A phenylalanine in a loop between two helices marks the binding site on this target, a response regulator transcription factor from Streptomyces. The binder is an antibody Fv. Every structure and binding outcome here is computed, not measured.

Target: MRELSAREREIAHLVGRGLTNKEIGKELFVSSKTVEQHLSHVYEKLALTNRRELRDHVQRGILTQGN

Starting design: VH: EVQLVQSGAEVKKPGDSLKISCKGSGYTFTSYSIGWVRQKPGKGLEWMGIIDADSSTKRYSPSSLGQVSISVDKSISTAYLQWSSLKASDTAMYYCARDIRDDDDEPVDMVFDYWGQGTLVTVSS VL: QSVLTQPPSVSAAPGQKVTISCSGSNSDIGLDPVSWYQQLPETAPKLLIYENKKLSSGIPDRFSGSKSGTSATLGITGLQTGDEADYYCGTFDDDIVDLVFGTGTKVTVL

In silico complex, binder last:
Amino acid sequence: MRELSAREREIAHLVGRGLTNKEIGKELFVSSKTVEQHLSHVYEKLALTNRRELRDHVQRGILTQGN
Amino acid sequence: EVQLVQSGAEVKKPGDSLKISCKGSGYTFTSYSIGWVRQKPGKGLEWMGIIDADSSTKRYSPSSLGQVSISVDKSISTAYLQWSSLKASDTAMYYCARDIRDDDDEPVDMVFDYWGQGTLVTVSS
Amino acid sequence: QSVLTQPPSVSAAPGQKVTISCSGSNSDIGLDPVSWYQQLPETAPKLLIYENKKLSSGIPDRFSGSKSGTSATLGITGLQTGDEADYYCGTFDDDIVDLVFGTGTKVTVL
């Protein structure tokens, strides 16, 4: 399983907070198309299939990291 | 006509404070973001940061974080770049630039279509 | 940190074609859209190309952009003396989440 880039981690974190692609784009000053392209790579790297699985994955990772 | 008009050239000494301005006209200021780009003498372009003119959400480059402050006053359609203590290495041309928006008013990846004329800041001891 | 490398200079006679490469050492340039700017002497940068290949308003189609893999290319055909300028690519750096400009290319018309 490949590691996420810093940019992919930031986008994944915002998905974990419940933001839409448009909201992420406003936060990061990028198009929603660019957000989706990075999310496609995040799904591949983490062996996930959809946004719900990513959100759950990040929320489990936040609990592990935030001790 | 879309215009970004920057404040005039500055000659300063190390340790001086400075605030330079970028006034937008000919468009709805709060619908766009303003980026700041510096160019040191004889060098290339360096992105410093960007601010959303409505929300004041902002991002800084690593080299600018903690070194300058970016702000807006949307009531007068003006963005600012500010130093509390200038260094000789801050000598540069400083440009403000407006980002491009698509038909749905979404950001287009920090692409800048309109640029100010630049503000030359010279810092010498 | 990633560097967007461009050749320092290119030159050609009037009417000829030049190309300018923009290369990164990471996957950013493969995913993120690339823009190109022209800076004429003593002036602010001017947007030429965005989203890899879209011409900015008022830019003649002698200018073109493309992207393949981790590299992007600006093409200028029908080279004119007014094209003598510095040219910069721009895209995002995945590692620092930052907009990065290329090292710049001076175009000289012979």

Numbering runs sequentially along each chain. Binder residues carry VH or VL, and all others belong to the target. At the start, VH surrounds that phenylalanine, F29, and follows the loop through V30 and S31, while VL meets the helical residues A6, R7, H38 and H41. Each mutant is built on the running best and compared with it.

## Mutant 1: CDR-H3

VH D99Q is predicted to be favorable for binding. The aspartate makes no steady contact with the target, whereas the glutamine hydrogen-bonds to the backbone of F29. Its longer reach and an amide that can donate a hydrogen bond probably explain the gain. This mutant becomes the running best.

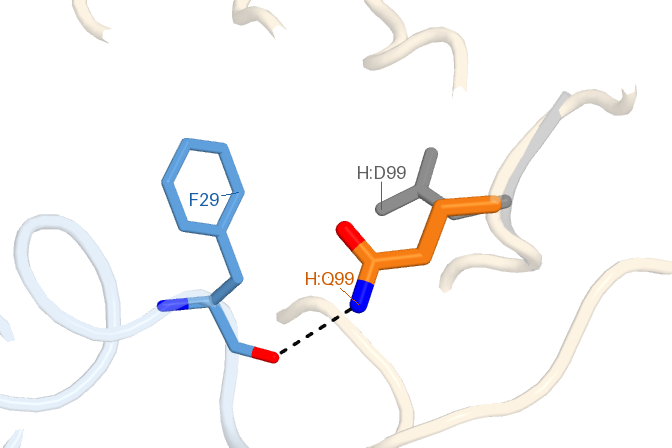
VH D99Q beside F29, with the old side chain in gray, the new one in orange and the target's residues in blue. Each close-up shows one of several predicted models, with close polar atoms joined by dashes; some don't hold up in repeat predictions, and the text doesn't count them.

## Mutant 2: across VH

Together, VH S33I, R59I, E106Y and P107H severely compromise predicted affinity. In the running best, VH S33, R59 and P107 all touch F29, VH R59 forms a salt bridge with E10, and VH E106 hydrogen-bonds to S32. The mutant cannot be placed reliably on the target, so its contacts are unknown and no single swap can be blamed.

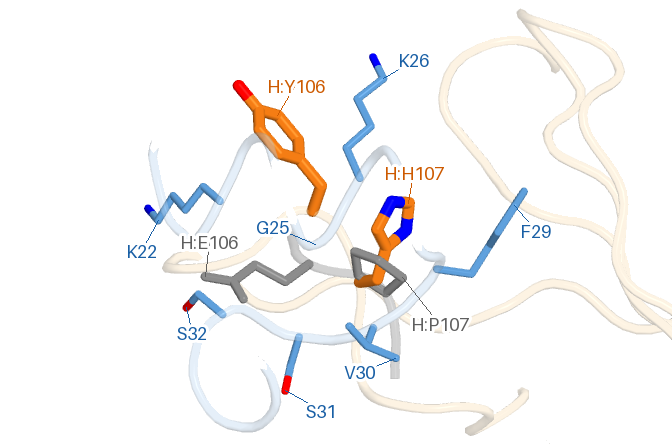
VH P107H and E106Y, with K22 and the stretch from F29 to S32.

## Mutant 3: CDR-H3 and CDR-L1

VH D109E with VL L31T is predicted to be about equivalent to the running best. The longer acid keeps the contact with V30 and adds a salt bridge to R7, but the threonine gives up the leucine's packing against H38 and H41. Gain and loss may cancel. Neither swap is kept.

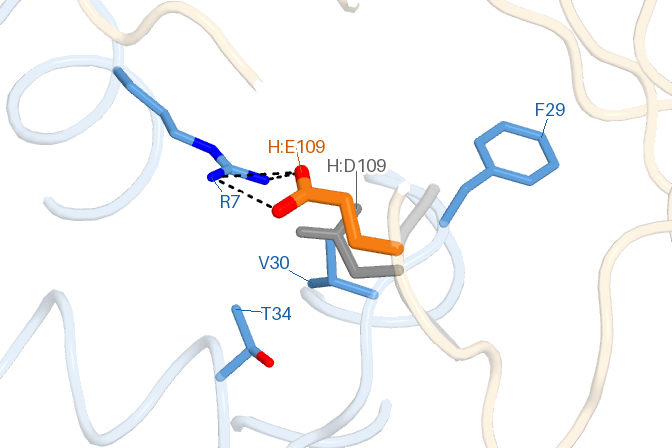
VH D109E, with R7, F29, V30 and T34.

## Mutant 4: both chains

What VH I50W, T57V and E106S produce with VL D28W is much weaker predicted binding. VH W50 still lies against F29, but VH V57 only grazes it. VH S106 loses the glutamate's hydrogen bonds to S32 and its packing against K22, perhaps because serine is too short. VL W28 finds no steady partner, where the aspartate brushed S5. The swaps' separate effects are unknown.

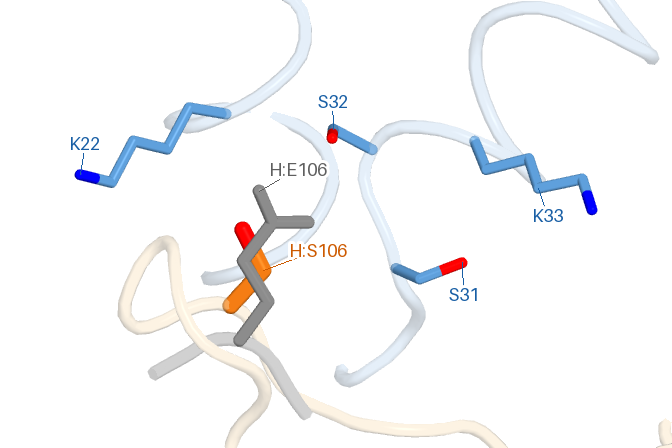
VH E106S, with K22, S31, S32 and K33.

## Mutant 5: around F29

Predicted affinity following VH D52M and M110V turns out lower. VH 52 rests against F29 before and after, and VH 110 only skims it either way, so the contacts do not explain the drop.

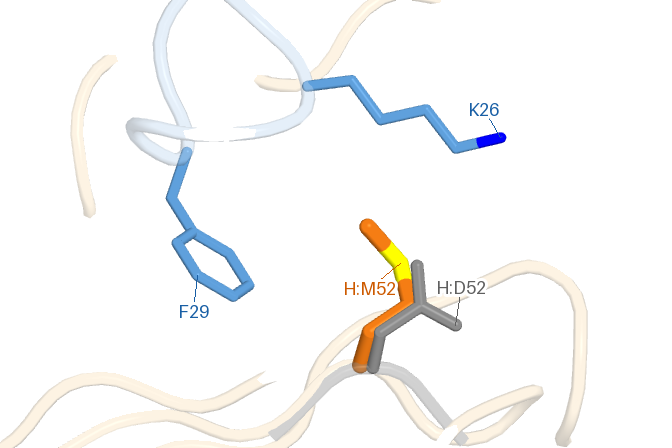
VH D52M, with K26 and F29.

## Mutant 6: CDR-H3 and the VL loops

With VH Q99L and VL L31S, E51L and F92Y, the binder is expected to hold the target far more loosely. VH L99 touches F29 but cannot form the glutamine's hydrogen bond. VL S31 trades packing against both histidines for a faint touch on H38. VL 92 stays against R7, and VL 51 has no steady contact either way. The lost bond and packing plausibly contribute.

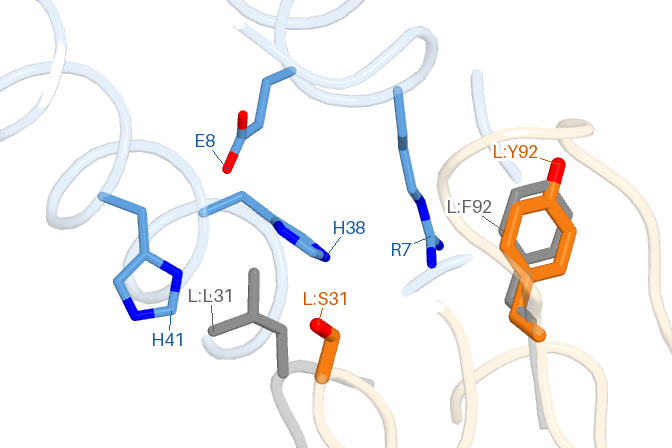
VL L31S and F92Y, with R7, E8, H38 and H41.

## Mutant 7: CDR-L3

VL D94R is unfavorable in the prediction. The aspartate holds R7 through a salt bridge, packing and a backbone hydrogen bond, and it also hydrogen-bonds to H38. The arginine merely rests against H38, which VL L31 now leaves. A new hydrogen bond from the VH D104 backbone to K22 does not make up the difference. This position appears to need an acid to complement R7.

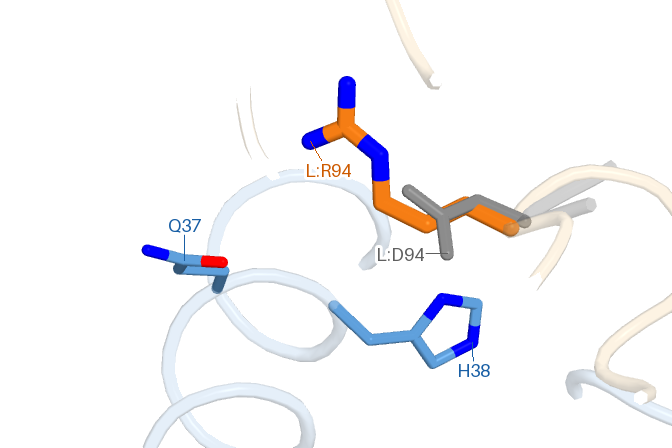
VL D94R near Q37 and H38, with the old binder laid onto the new pose.

## Mutant 8: CDR-H3 and CDR-L3

The pair VH P107V and VL F92Y compromises predicted affinity. The proline lies against F29 and V30 and shares a backbone hydrogen bond with S31, while the valine keeps only V30. VL 92 still meets R7. Proline's rigid ring may hold CDR-H3 in a matching shape, although this pair cannot isolate that effect.

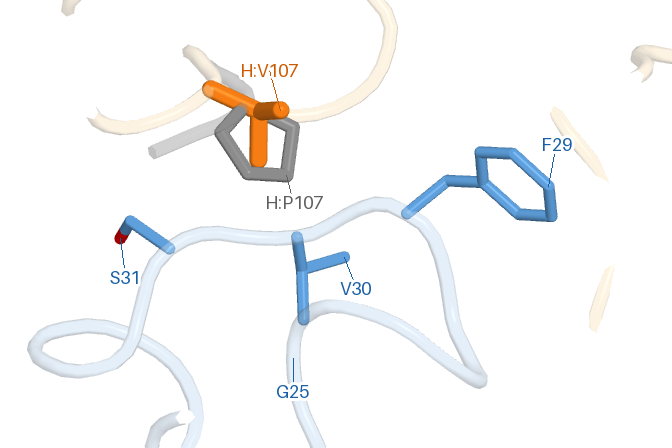
VH P107V, with G25, F29, V30 and S31.

## Mutant 9: CDR-H3

VH D109G is predicted to bind far more weakly than the running best. The aspartate sits against V30, whereas glycine only brushes F29, V30 and S31. That seems a small change for so large a drop. Glycine may also loosen the loop, and it removes a negative charge near R7.

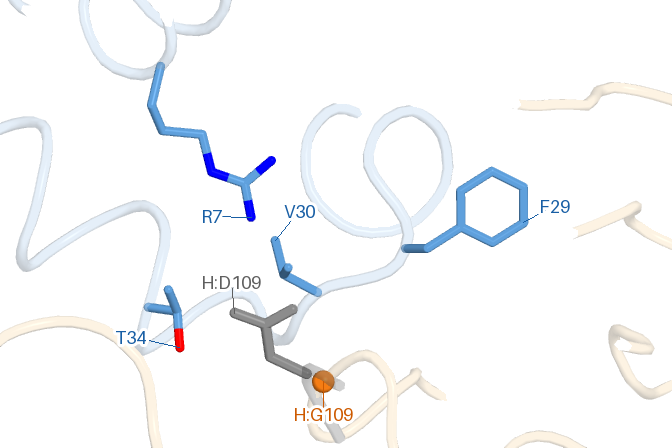
VH D109G, with R7, F29, V30 and T34.

## Mutant 10: CDR-H2 and CDR-L1

VH T57I and VL D32N produce tighter predicted binding. The larger, nonpolar isoleucine keeps the contact with F29 and extends it to E27. VL 32 moves its hydrogen bond from H38 to R7, and VH E106 gains contact with S31, although VL L31 slips from both histidines. Either swap could supply the gain, and both enter the running best.

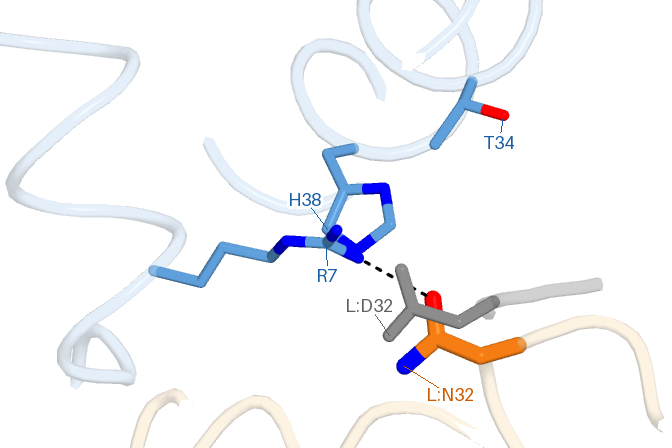
VL D32N, with R7, T34 and H38.

## Mutant 11: CDR-H2 and CDR-L1

Following VH D52E and R59H with VL L31I and N32R, computed affinity turns out much lower. VH E52 adds contact with K26, but VH H59 loses the salt bridge to E10 and most of the packing against L28 and F29. VL I31 has no steady contact. VL R32 hydrogen-bonds to H38 while placing positive charge beside R7, and the VL D94 salt bridge disappears. Poorer charge pairing is a likely contributor.

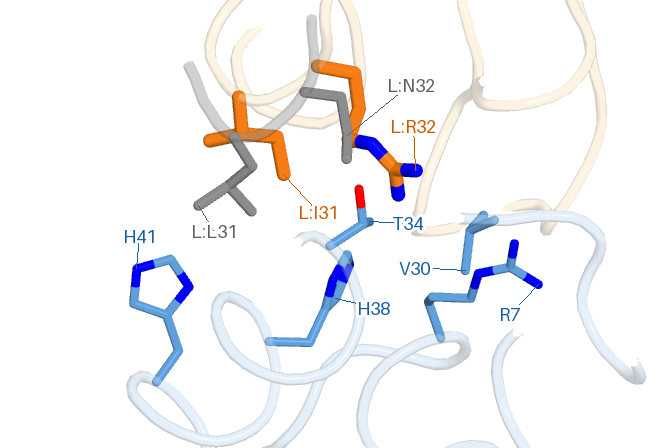
VL N32R and L31I, with R7, V30, T34, H38 and H41.

## Mutant 12: CDR-H1

With VH S33I alone, the binder is predicted to grip the target far more loosely. Isoleucine touches F29, as serine does, but its neighbors suffer: VH D52 leaves F29, VH R59 leaves L28, and VH Q99 loses its hydrogen bond. The branched side chain probably crowds the pocket, which may also have contributed in mutant 2.

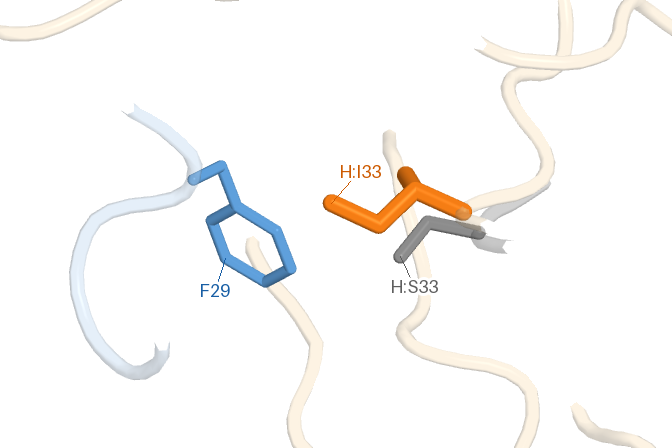
VH S33I beside F29.

## Mutant 13: CDR-H1 and CDR-L3

VH S33T with VL F92Y, D94Y and V97I is predicted to be strongly unfavorable. VH T33 still meets F29. VL Y92 adds a hydrogen bond to R7 and contacts with V30 and T34, while VL I97 keeps R7 but loses A6. VL Y94 turns to E8, H38 and H41, giving up the aspartate's hold on R7, and VL N32 also lets go of R7. The new contacts apparently cannot offset these losses, and branching at VH 33 may add to the cost.

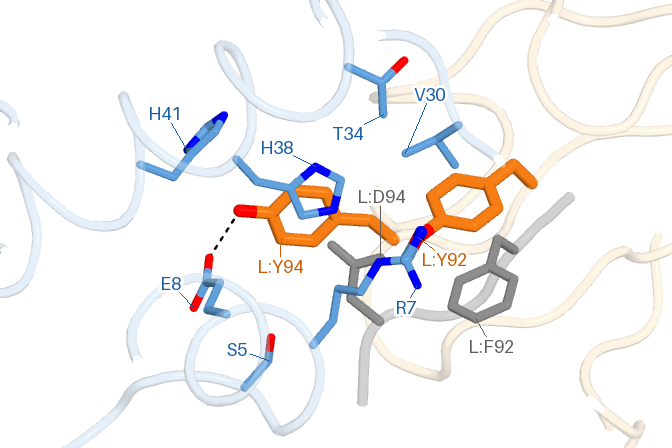
VL D94Y and F92Y, with R7, E8, V30, T34, H38 and H41.

## Mutant 14: CDR-H3 and CDR-L3

Combining VH Q99D and VL F92W largely spares predicted affinity. The hydrogen bond to the F29 backbone goes, and tryptophan lies against R7 as phenylalanine does. VH E106 gains a salt bridge to K22 but loses contact with S31 and the S32 backbone. Since glutamine helped in mutant 1, the tryptophan or the new salt bridge may be compensating. The running best stands.

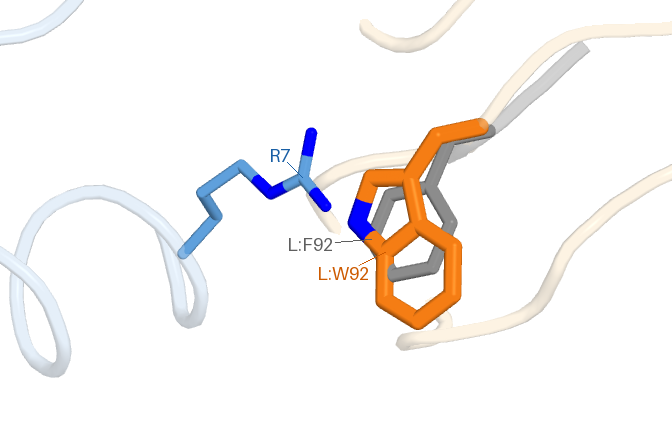
VL F92W beside R7.

## Mutant 15: CDR-H2 and the VL loops

VH I51T with VL L31N, S56A and V97L is predicted to bind more strongly than the running best. VL L97 keeps the valine's contacts with A6 and R7, and its longer side chain also reaches E10. VH T51 and VL N31 only graze the target, VL A56 has no steady contact, and VH D52 leaves F29. The leucine offers the most visible explanation, but it is not tested alone. All four swaps are carried forward.

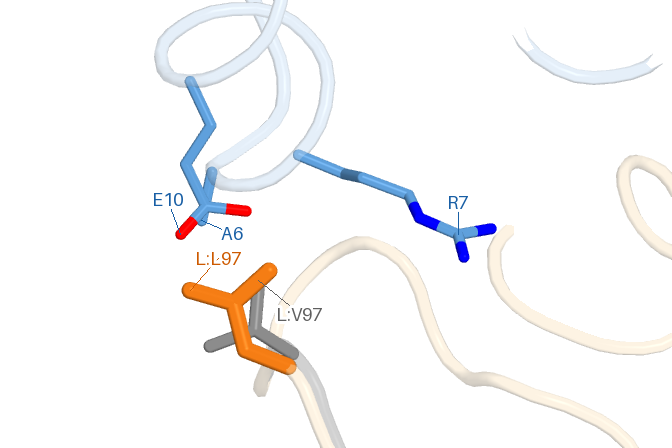
VL V97L, with A6, R7 and E10.

## Mutant 16: CDR-H3 and CDR-L3

What VH D109N and VL F92R produce is weaker modelled binding. VH D109 now hydrogen-bonds to T34 and the S31 backbone, and asparagine keeps neither bond. VL R92 replaces aromatic packing against R7 with a like charge, while the VL N32 hydrogen bond and VL D94 salt bridge to R7 vanish. Both swaps make the binder more positive near R7, which probably works against it.

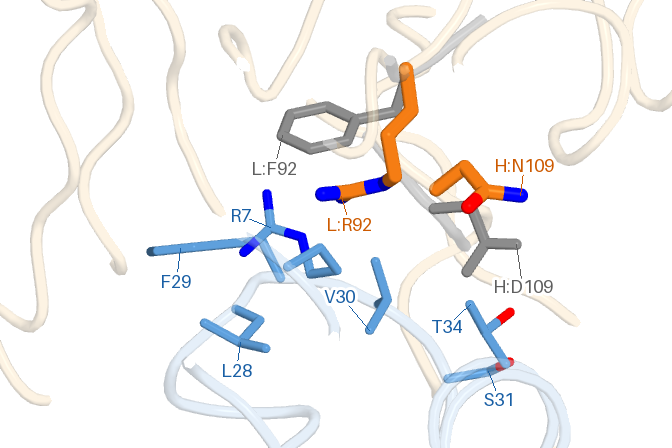
VH D109N and VL F92R, with R7, L28, F29, V30, S31 and T34.

## Mutant 17: both chains

After VH T51Q, P107L and D109L with VL L97P, predicted affinity turns out far lower. VH 51 still only skims F29. VH L107 loses the proline's close fit along the loop, and VH L109 touches V30 but has no polar group for S31 or T34. VL P97 keeps only A6, and the VL D94 salt bridge breaks. New contacts with K26 accompany these losses, but both halves of the interface appear disturbed, and the swaps are dropped.

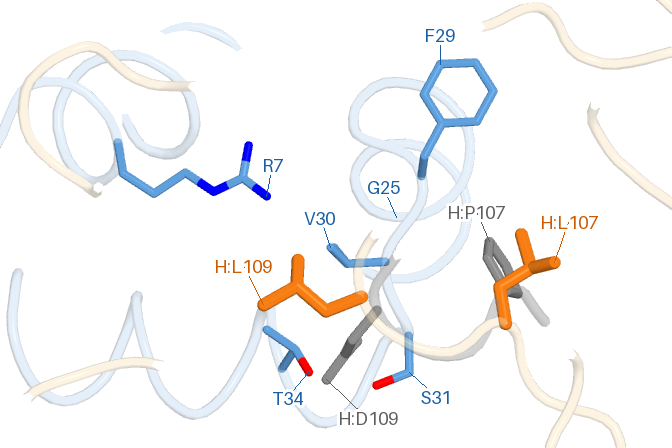
VH D109L and P107L, with R7, F29, V30, S31 and T34.

## What the target wants

The best design overall is mutant 15, which carries VH I51T, T57I and D99Q and VL L31N, D32N, S56A and V97L. It is predicted to bind far better than the start, with a confidently modelled interface.

Final design: VH: EVQLVQSGAEVKKPGDSLKISCKGSGYTFTSYSIGWVRQKPGKGLEWMGITDADSSIKRYSPSSLGQVSISVDKSISTAYLQWSSLKASDTAMYYCARQIRDDDDEPVDMVFDYWGQGTLVTVSS VL: QSVLTQPPSVSAAPGQKVTISCSGSNSDIGNNPVSWYQQLPETAPKLLIYENKKLASGIPDRFSGSKSGTSATLGITGLQTGDEADYYCGTFDDDILDLVFGTGTKVTVL

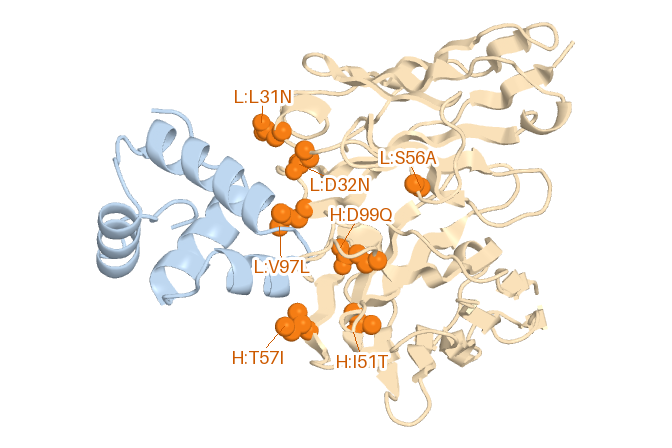
The whole final complex, with the target in pale blue, the binder in pale orange and the side chains that differ from the start as orange spheres.

Around F29, the predictions favor a snug pocket: a small serine at VH 33, isoleucines at VH 50 and 57, methionine at VH 110, and a glutamine at VH 99 to bond with the backbone. VH R59 lines this pocket while pairing with E10. Along the rest of the loop, they favor proline at VH 107 and acids at VH 106 and 109, which bond to S31, S32 and T34.

Around R7, they favor aspartate at VL 94, an aromatic ring at VL 92, asparagine at VL 32 and a leucine at VL 97 that spans A6, R7 and E10. The evidence is firmest for VH 33, 99 and 109 and VL 94, where swaps are tested singly.

The predictions argue against branched bulk at VH 33, removing the acid at VH 109 or VL 94, and placing positive charge beside R7.